Scientist: How does an antibody grip a mostly helical surface where small alanines and larger hydrophobic side chains lie among acidic ones? The target is a Pseudomonas protein containing a LuxR-like autoinducer-binding domain.

Its sequence is: MMLETAAARWASAGNLRPLLEGMPKLVHLLGFEFYLFTSPTSQLHSNLGPEELACLDAFASSNPIPGYVETHELPLLWTVDAFLTAPDLWAVLQASGLRHGWVQPSHLEGTHSSLTVLRPRCVISPQELYRKAGFVMWAAQQLHRASLIHHQGSEVSDTCGR

The starting antibody Fv is: VH: QVQLVQSGAEVKKPGASVKVSCKASGYTFTSAIMNWVRQATGQGLEWMGWMLPKIGYTGYAQKFQGRVTMTRNTSISTAYMELSSLRSEDTAVYYCARLRVYQSGGNINRMDVWGQGTTVTVSS VL: QSVLTQPPSVSAAPGQKVTISCSGSSSNIGNNDVYWYQQLPGTAPKLLIYSNSNRPSGIPDRFSGSKSGTSATLGITGLQTGDEADYYCGTRDSSGPSPWVFGGGTKLTVL

Computed backbone of the complex, before any changes:
């Protein structure tokens, strides 16, 4: 299946949960193994296994990525430079197979989210980043928009006042 | 059923070391963070450190840095905490506690299962 | 002194209600989820409330939790003599020497 056809089918789901369910296949077609989506309410959605989740949780207070996402819109390459303030976290990420990819921030309606794509092998060349960054940015925006609609729908249900 | 079973009570002299074990069952040992927390008699809970079982990586509270070592043997699902250069103020009950992270509408982390505790008495 | 401040004791009669406060700062309670633990005499702590207000399976709904600003509150209604225990709040802390912190504990006496 071509990437454009798979992407259009994925985006047509519209709601957050089916979009998230389709993310593993979508990132696989892009040449990645993992995705991480951090919602505007700071909820993490991913296809990480339990050990990778434990790793991220253990270092949550020293993780520099949330601070970057809050104030930046450009992709952040997943390299040692991104983790200079957290070298132990970087070492553990490398040992856990969370090695190569980038973080794509998204800012919409005064909120921020991020989509990260990762794989255990093959460094990201500038050519690959150039070629794929627009697609990952588009996917990040679809997830961000869907998370805002989901929150609004949930809020209306909770506060129906009836 | 999820269970953490700790080794038995220890009596030690000042300057000695103690090694407490914590055997996990009922879950995948490498899927959660193992924490160690102590409680002196009549006192509150004091976090000592954590360990990532699959890779053995550790983080210690600054108070215990240099005296504590947390290890594991994944083949028997067992975590260990060793405290050296014991003093009388190290007399406490030592607990292992599982910190679980799972995704259900976001990340939830909680220290949900505790071992029964190991009493360590340091007396001359 | 504990990073999180709790009253050292509270008491109330059976059937009554009690609240236990937990005060911290923006680096802990303000930006992180709060957990409550019950420690019955001679036993290990037991998770009572997680993520500010959620009860694990098996915890009756007469136990409740809430958080506002840099403070959290444990509420217990319909007090029973079996509720006599020490209660601890706990949370992450992003600014201190320890990434997990606990309150000093509150001894509940049911009279």
């Amino acid at each position: 299946m071509m990437l454009e056809t798979a992407a259009a089918r994925w985006a047509s789901a519209g709601n957050l949960r089916p979009l998230l369910e389709g993310m593993p296949k979508l990132v696989h077609l892009l040449g990645f193994e993992f995705y991480l989506f951090t919602s505007p309410t700071s909820q993490l959605h991913s296809n990480l296994g339990p050990e990778e989740l434990a790793c991220l949780d253990a270092f949550a207070s020293s993780n520099p990525i949330p601070g970057y996402v809050e104030t930046h819109e450009l992709p952040l390459l997943w390299t040692v430079d991104a983790f200079l303030t957290a070298p132990d976290l970087w070492a553990v990420l490398q040992a856990s197979g969370l090695r190569h990819g980038w973080v794509q921030p998204s800012h919409l309606e005064g909120t921020h989210s991020s989509l990260t794509v990762l794989r255990p092998r093959c460094v990201i060349s500038p050519q690959e980043l150039y070629r794929k960054a627009g697609f990952v940015m588009w996917a990040a925006q679809q997830l961000h928009r869907a998370s805002l609609i989901h929150h609004q729908g949930s809020e209306v249900s909770d506060t129906c006042g009836r | 059923q999820v269970q953490l079973v700790q080794s038995g009570a220890e009596v030690k002299k000042p300057g000695a070391s103690v090694k407490v074990s914590c055997k996990a069952s009922g879950y995948t040992f490498t899927s959660a963070i193992m924490n160690w927390v102590r409680q002196a008699t009549g006192q509150g809970l004091e976090w000592m450190g954590w360990m990532l079982p699959k890779i053995g990586y550790t983080g210690y509270a600054q108070k215990f840095q240099g005296r504590v070592t947390m290890t594991r043997n994944t083949s028997i699902s067992t975590a260990y905490m060793e405290l050296s250069s014991l003093r009388s103020e190290d007399t406490a009950v030592y607990y292992c506690a599982r910190l679980r992270v799972y995704q259900s509408g976001g990340n939830i982390n909680r220290m949900d299962v505790w071992g029964q505790g190991t009493t360590v008495t340091v007396s001359s | 002194q504990s990073v999180l401040t709790q009253p050292p004791s509270v008491s109330a009669a059976p059937g009554q209600k009690v609240t236990i406060s937990c005060s911290g700062s923006s680096s802990n309670i303000g930006n992180n989820d709060v957990y409550w633990y019950q420690q019955l005499p001679g036993t290990a702590p037991k998770l009572l409330i997680y993520s500010n207000s959620n009860r694990p399976s098996g915890i009756p709904d007469r136990f409740s939790g809430s958080k506002s600003g840099t403070s959290a509150t444990l509420g217990i209604t319909g007090l029973q003599t079996g509720d006599e225990a020490d209660y601890y709040c706990g949370t992450r802390d992003s600014s201190g020497p320890s990434p997990w912190v606990f309150g000093g504990g509150t001894k509940l006496t049911v009279l």

Colleague: It has to cover nonpolar surface without stranding those charges. Every structure and binding effect here is a computational prediction, not a measurement. HC and LC mark the antibody's heavy and light chains, each numbered sequentially.

Scientist: Take HC Gly106→Tyr, in CDR-H3. Is it a gain or a loss for binding?

Colleague: A predicted loss, so the start remains our baseline. The glycine only grazes target Gln43, Leu44 and His45, and with tyrosine no reliable pose emerges. The loop may need glycine's flexibility or small size.

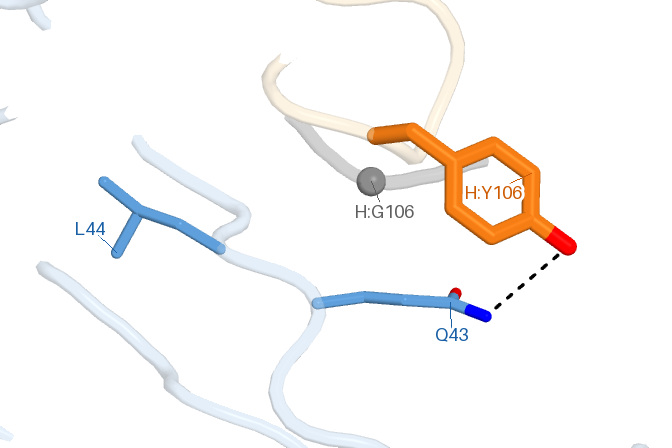
HC Gly106→Tyr near target Gln43 and Leu44, with the old side chain gray, the new one orange and target residues blue. Dashes in these pictures mark polar contacts in a single prediction; the description keeps to bonds found in a majority of the models.

Scientist: Is HC Ser31→Leu/Gln103→Leu a stronger binder than the baseline?

Colleague: No, it is predicted to be weaker, and is set aside. HC Ser31, in CDR-H1, rests against target Pro50, while HC Gln103, in CDR-H3, hydrogen-bonds to target Ser46. Leucine's side chain cannot bond that way, but the variant's placement is uncertain, and either change could be responsible.

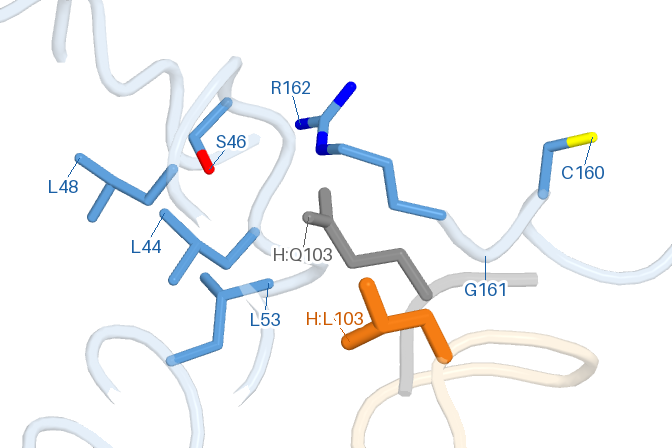
HC Gln103→Leu near target Leu44, Ser46 and Leu53.

Scientist: Would HC Asn109→Arg, in CDR-H3, be a step backward?

Colleague: No, a predicted step forward, and it becomes the baseline. A hydrogen bond to target Asp57 becomes a salt bridge, pairing opposite charges. HC Thr30 also gains contact with target Glu51, so the benefit may not be purely local.

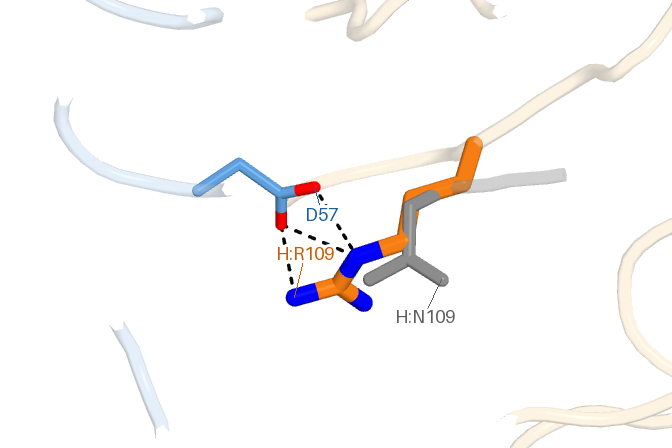
HC Asn109→Arg beside target Asp57.

Scientist: So if I introduce HC Gln103→Tyr/Ser104→Pro, does binding go down?

Colleague: Yes, predicted binding drops sharply, and the baseline stands. The glutamine hydrogen-bonds to target Ser46 and the Leu44 backbone, while the serine just brushes target Arg162. The variant has no dependable pose. Proline might distort CDR-H3, though this trial cannot separate the changes.

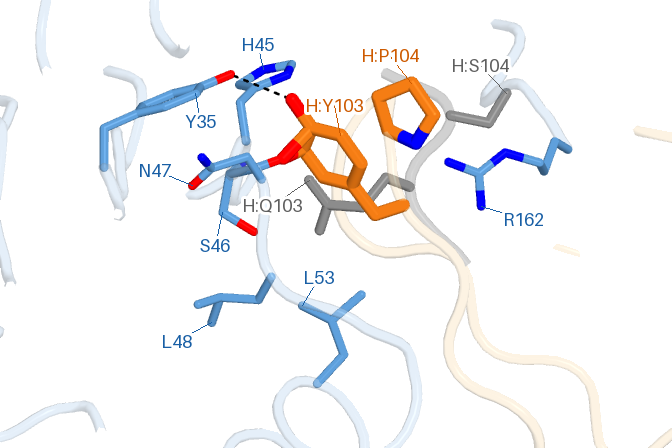
HC Gln103→Tyr/Ser104→Pro near target His45, Ser46, Leu53 and Arg162.

Scientist: What's the effect of LC Ser53→Met?

Colleague: Neutral, as modelled, so serine stays. Neither residue at this CDR-L2 position touches the target consistently, and small contact shifts elsewhere bring no clear benefit.

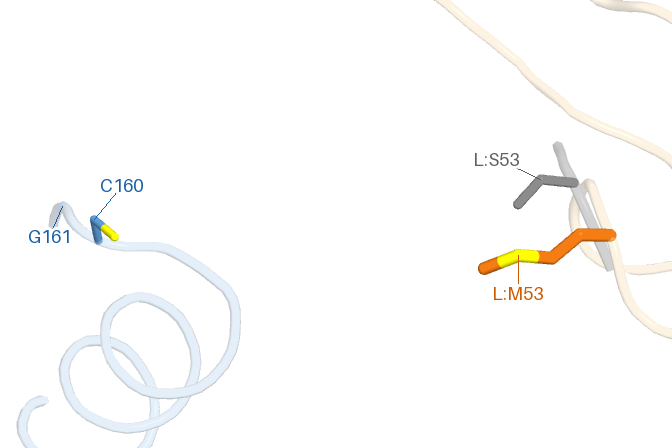
LC Ser53→Met with target Cys160 and Gly161.

Scientist: Would you expect HC Val101→His/Gly105→Leu to bind less well than the baseline?

Colleague: Yes, much weaker binding is expected, and neither is kept. In CDR-H3, the valine lies against target Asp57 and the glycine's backbone hydrogen-bonds to target Gln43. The variant cannot be placed confidently. Extra bulk at either position may disturb the loop's fit.

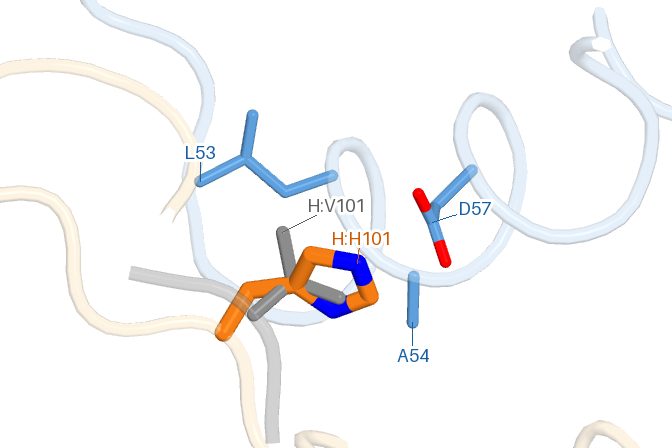
HC Val101→His near target Leu53, Ala54 and Asp57, with the variant laid onto the earlier design's pose.

Scientist: Is HC Asn107→Ile/LC Pro99→Arg a gain or a loss, in your view?

Colleague: A large predicted gain, and both enter the baseline. In CDR-H3, the asparagine skims target Leu44 and Asp57, whereas isoleucine nestles against target Leu44 and Leu53, a plausible hydrophobic match. LC position 99, in CDR-L3, makes no steady contact either way. But the pose shifts, LC Pro97 meets target Phe59, and LC Ser98 forms a backbone hydrogen bond with target Ala58, so the arginine could help indirectly.

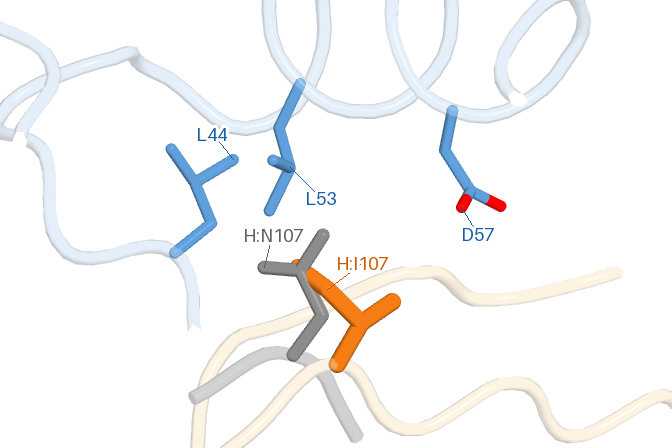
HC Asn107→Ile near target Leu44, Leu53 and Asp57.

Scientist: Does HC Tyr57→Asp/Gly105→Gln bind more strongly than that baseline?

Colleague: No, far more weakly by prediction, so both are dropped. HC Tyr57, in CDR-H2, covers target Phe59 and Val92 and hydrogen-bonds to target Asp88. Aspartate keeps only the Phe59 contact and may repel Asp88. HC position 105 loses its bond to target Gln43, the pose moves, and HC Gln103 loses hydrogen bonds too.

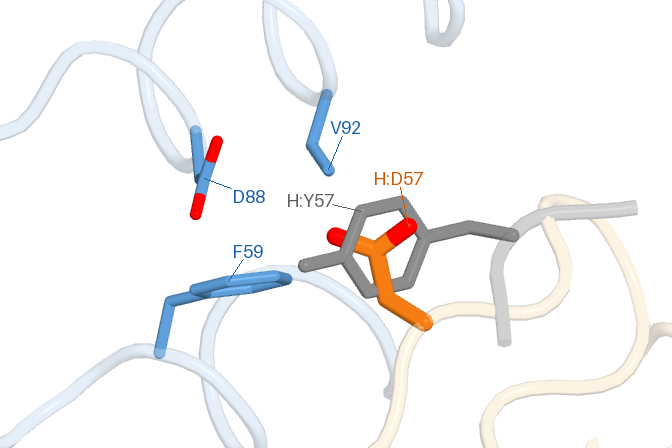
HC Tyr57→Asp near target Phe59, Asp88 and Val92.

Scientist: Would LC Ser98→Arg set this binder back?

Colleague: Yes, computed binding worsens greatly, so serine remains. Arginine hydrogen-bonds to the backbone of target Asp57 and Ala58, but the backbone-to-backbone bond with Ala58 disappears. The pose shifts, separating HC Ser31 from target Pro50 and LC Pro97 from target Phe59. The new bonds apparently come at the expense of the wider fit.

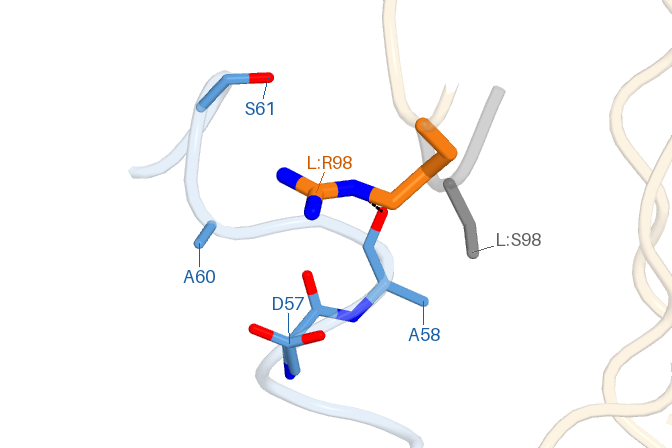
LC Ser98→Arg near target Asp57, Ala58, Ala60 and Ser61.

Scientist: If I introduce HC Arg109→Asn, does binding fall?

Colleague: No, it holds about steady in the prediction, and the baseline keeps arginine. The salt bridge to target Asp57 reverts to a hydrogen bond, and HC Ile107 gains contact with that aspartate. Arginine's earlier advantage seems to depend on its surroundings.

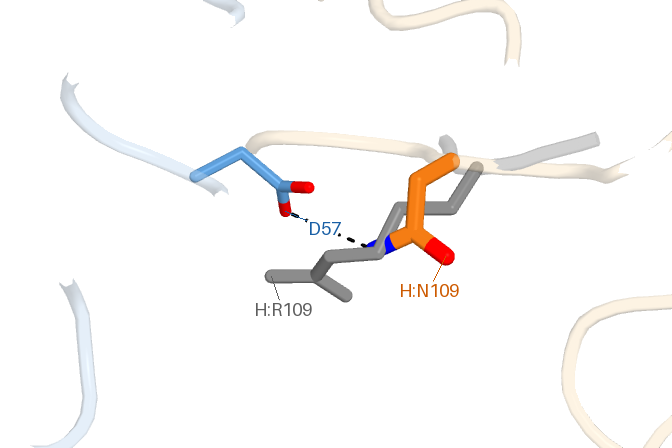
HC Arg109→Asn beside target Asp57.

Scientist: What does HC Ser31→Ala/Ile55→Leu do for binding?

Colleague: Positive, as computed, and both carry forward. Alanine touches target Pro50 more lightly than serine, while leucine, in CDR-H2, meets target Val92 and Ala95 just as isoleucine does. The pose adjusts, adding contacts such as HC Ile33 against target Ala58 but losing others, including the bond from HC Tyr57 to target Asp88. These exchanges don't clearly explain the gain.

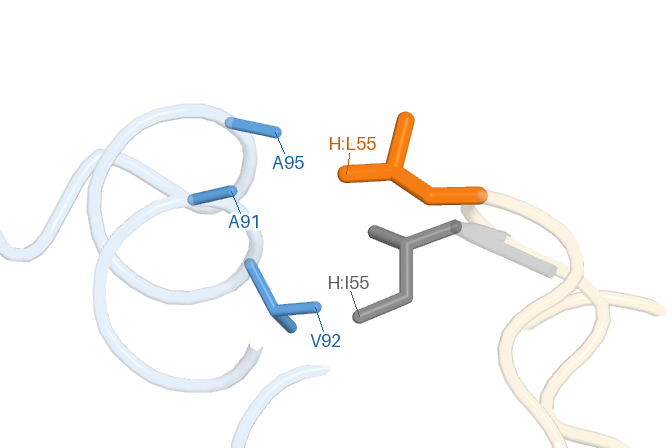
HC Ile55→Leu near target Ala91, Val92 and Ala95, with the old binder laid onto the new pose.

Scientist: Would you anticipate weaker binding from HC Gln103→Tyr alone?

Colleague: No, better binding is predicted, making this the baseline. Glutamine's hydrogen bonds to the backbone of target Leu44 and Ser46 give way to one with target His45, against which tyrosine also sits. HC Gly105 loses its bond to that histidine, but the aromatic ring may offer a better fit. The earlier loss with tyrosine may therefore reflect the accompanying proline or the different baseline.

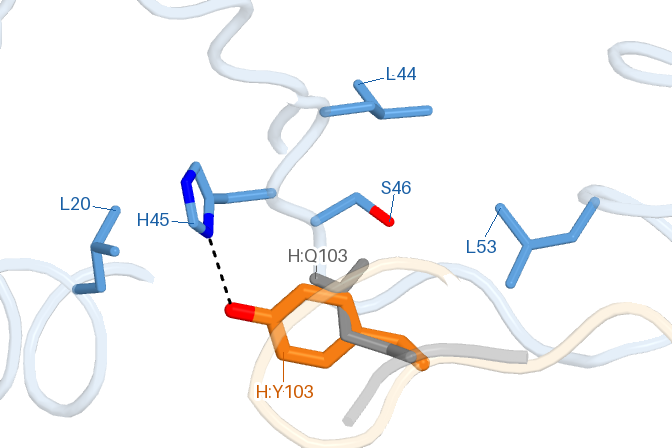
HC Gln103→Tyr near target Leu44, His45 and Ser46.

Scientist: Is HC Ala31→Ser/Arg109→Gln a gain or a loss?

Colleague: A large predicted loss, leaving the baseline unchanged. The alanine only brushes the target, the arginine pairs with target Asp57, and the variant has no trustworthy pose. Lost charge alone is a doubtful explanation, since asparagine is tolerated in an earlier baseline. Glutamine's geometry, the serine or the altered surroundings could matter.

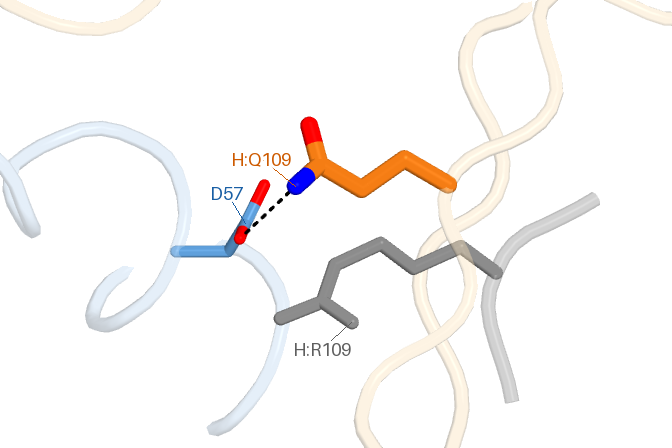
HC Arg109→Gln beside target Asp57.

Scientist: Is HC Ile33→Tyr/Trp50→Ser stronger than the baseline?

Colleague: No, it is modelled as far weaker, and is not kept. HC Ile33, in CDR-H1, covers target Ala54 and Ala58, and HC Trp50, in CDR-H2, covers target Ala58 and Phe59. Tyrosine adds hydrogen bonds to target Asp57 and the Ala58 backbone, but serine makes no lasting contact, and the shifted pose costs other CDR-H2 contacts. The polar bonds probably cannot repay the lost packing.

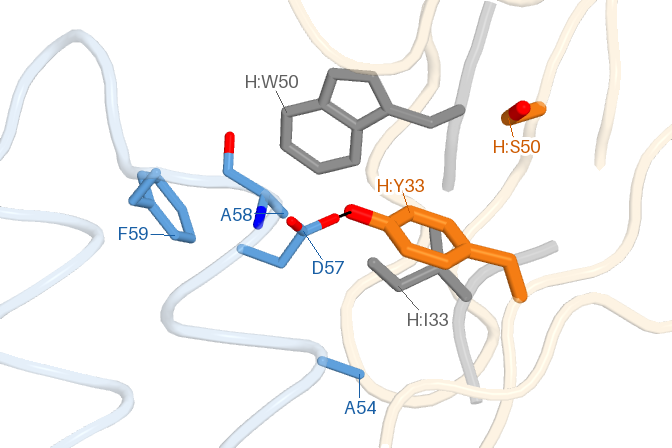
HC Ile33→Tyr/Trp50→Ser near target Ala54, Asp57, Ala58 and Phe59.

Scientist: Which design ranks best overall?

Colleague: The one carrying HC Ser31→Ala/Ile55→Leu/Gln103→Tyr/Asn107→Ile/Asn109→Arg and LC Pro99→Arg. It is predicted to bind far better than the start, with a confidently modelled interface.

Its sequence is: VH: QVQLVQSGAEVKKPGASVKVSCKASGYTFTAAIMNWVRQATGQGLEWMGWMLPKLGYTGYAQKFQGRVTMTRNTSISTAYMELSSLRSEDTAVYYCARLRVYYSGGIIRRMDVWGQGTTVTVSS VL: QSVLTQPPSVSAAPGQKVTISCSGSSSNIGNNDVYWYQQLPGTAPKLLIYSNSNRPSGIPDRFSGSKSGTSATLGITGLQTGDEADYYCGTRDSSGPSRWVFGGGTKLTVL

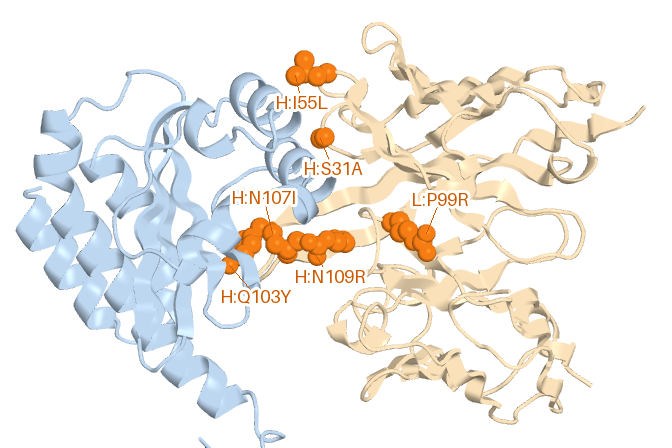
The whole final complex, with the target pale blue, the binder pale orange and side chains that differ from the start as orange spheres.

Scientist: So what does this target want from a binder?

Colleague: The predictions favor broad hydrophobic coverage. Aromatic HC Trp50 and Tyr57 meet target Phe59, while aliphatic HC Ile33, Leu52 and Leu55 cover the helical alanines. In CDR-H3, they favor tyrosine at HC 103 against target His45, and isoleucine at HC 107 against target Leu44 and Leu53, though the latter's gain is seen only alongside LC Arg99.

The acidic residues get complementary partners: HC Arg109 and LC Arg92 for target Asp57, and HC Lys54 and Thr30 for target Glu51. Asparagine can also serve at HC 109 in at least one setting.

The predictions disfavor tyrosine at HC 106 and arginine at LC 98. With less certainty, because the changes come paired, they also argue against proline at HC 104, bulk at HC 101 or 105, glutamine at HC 109, and small polar replacements for the CDR-H2 aromatics.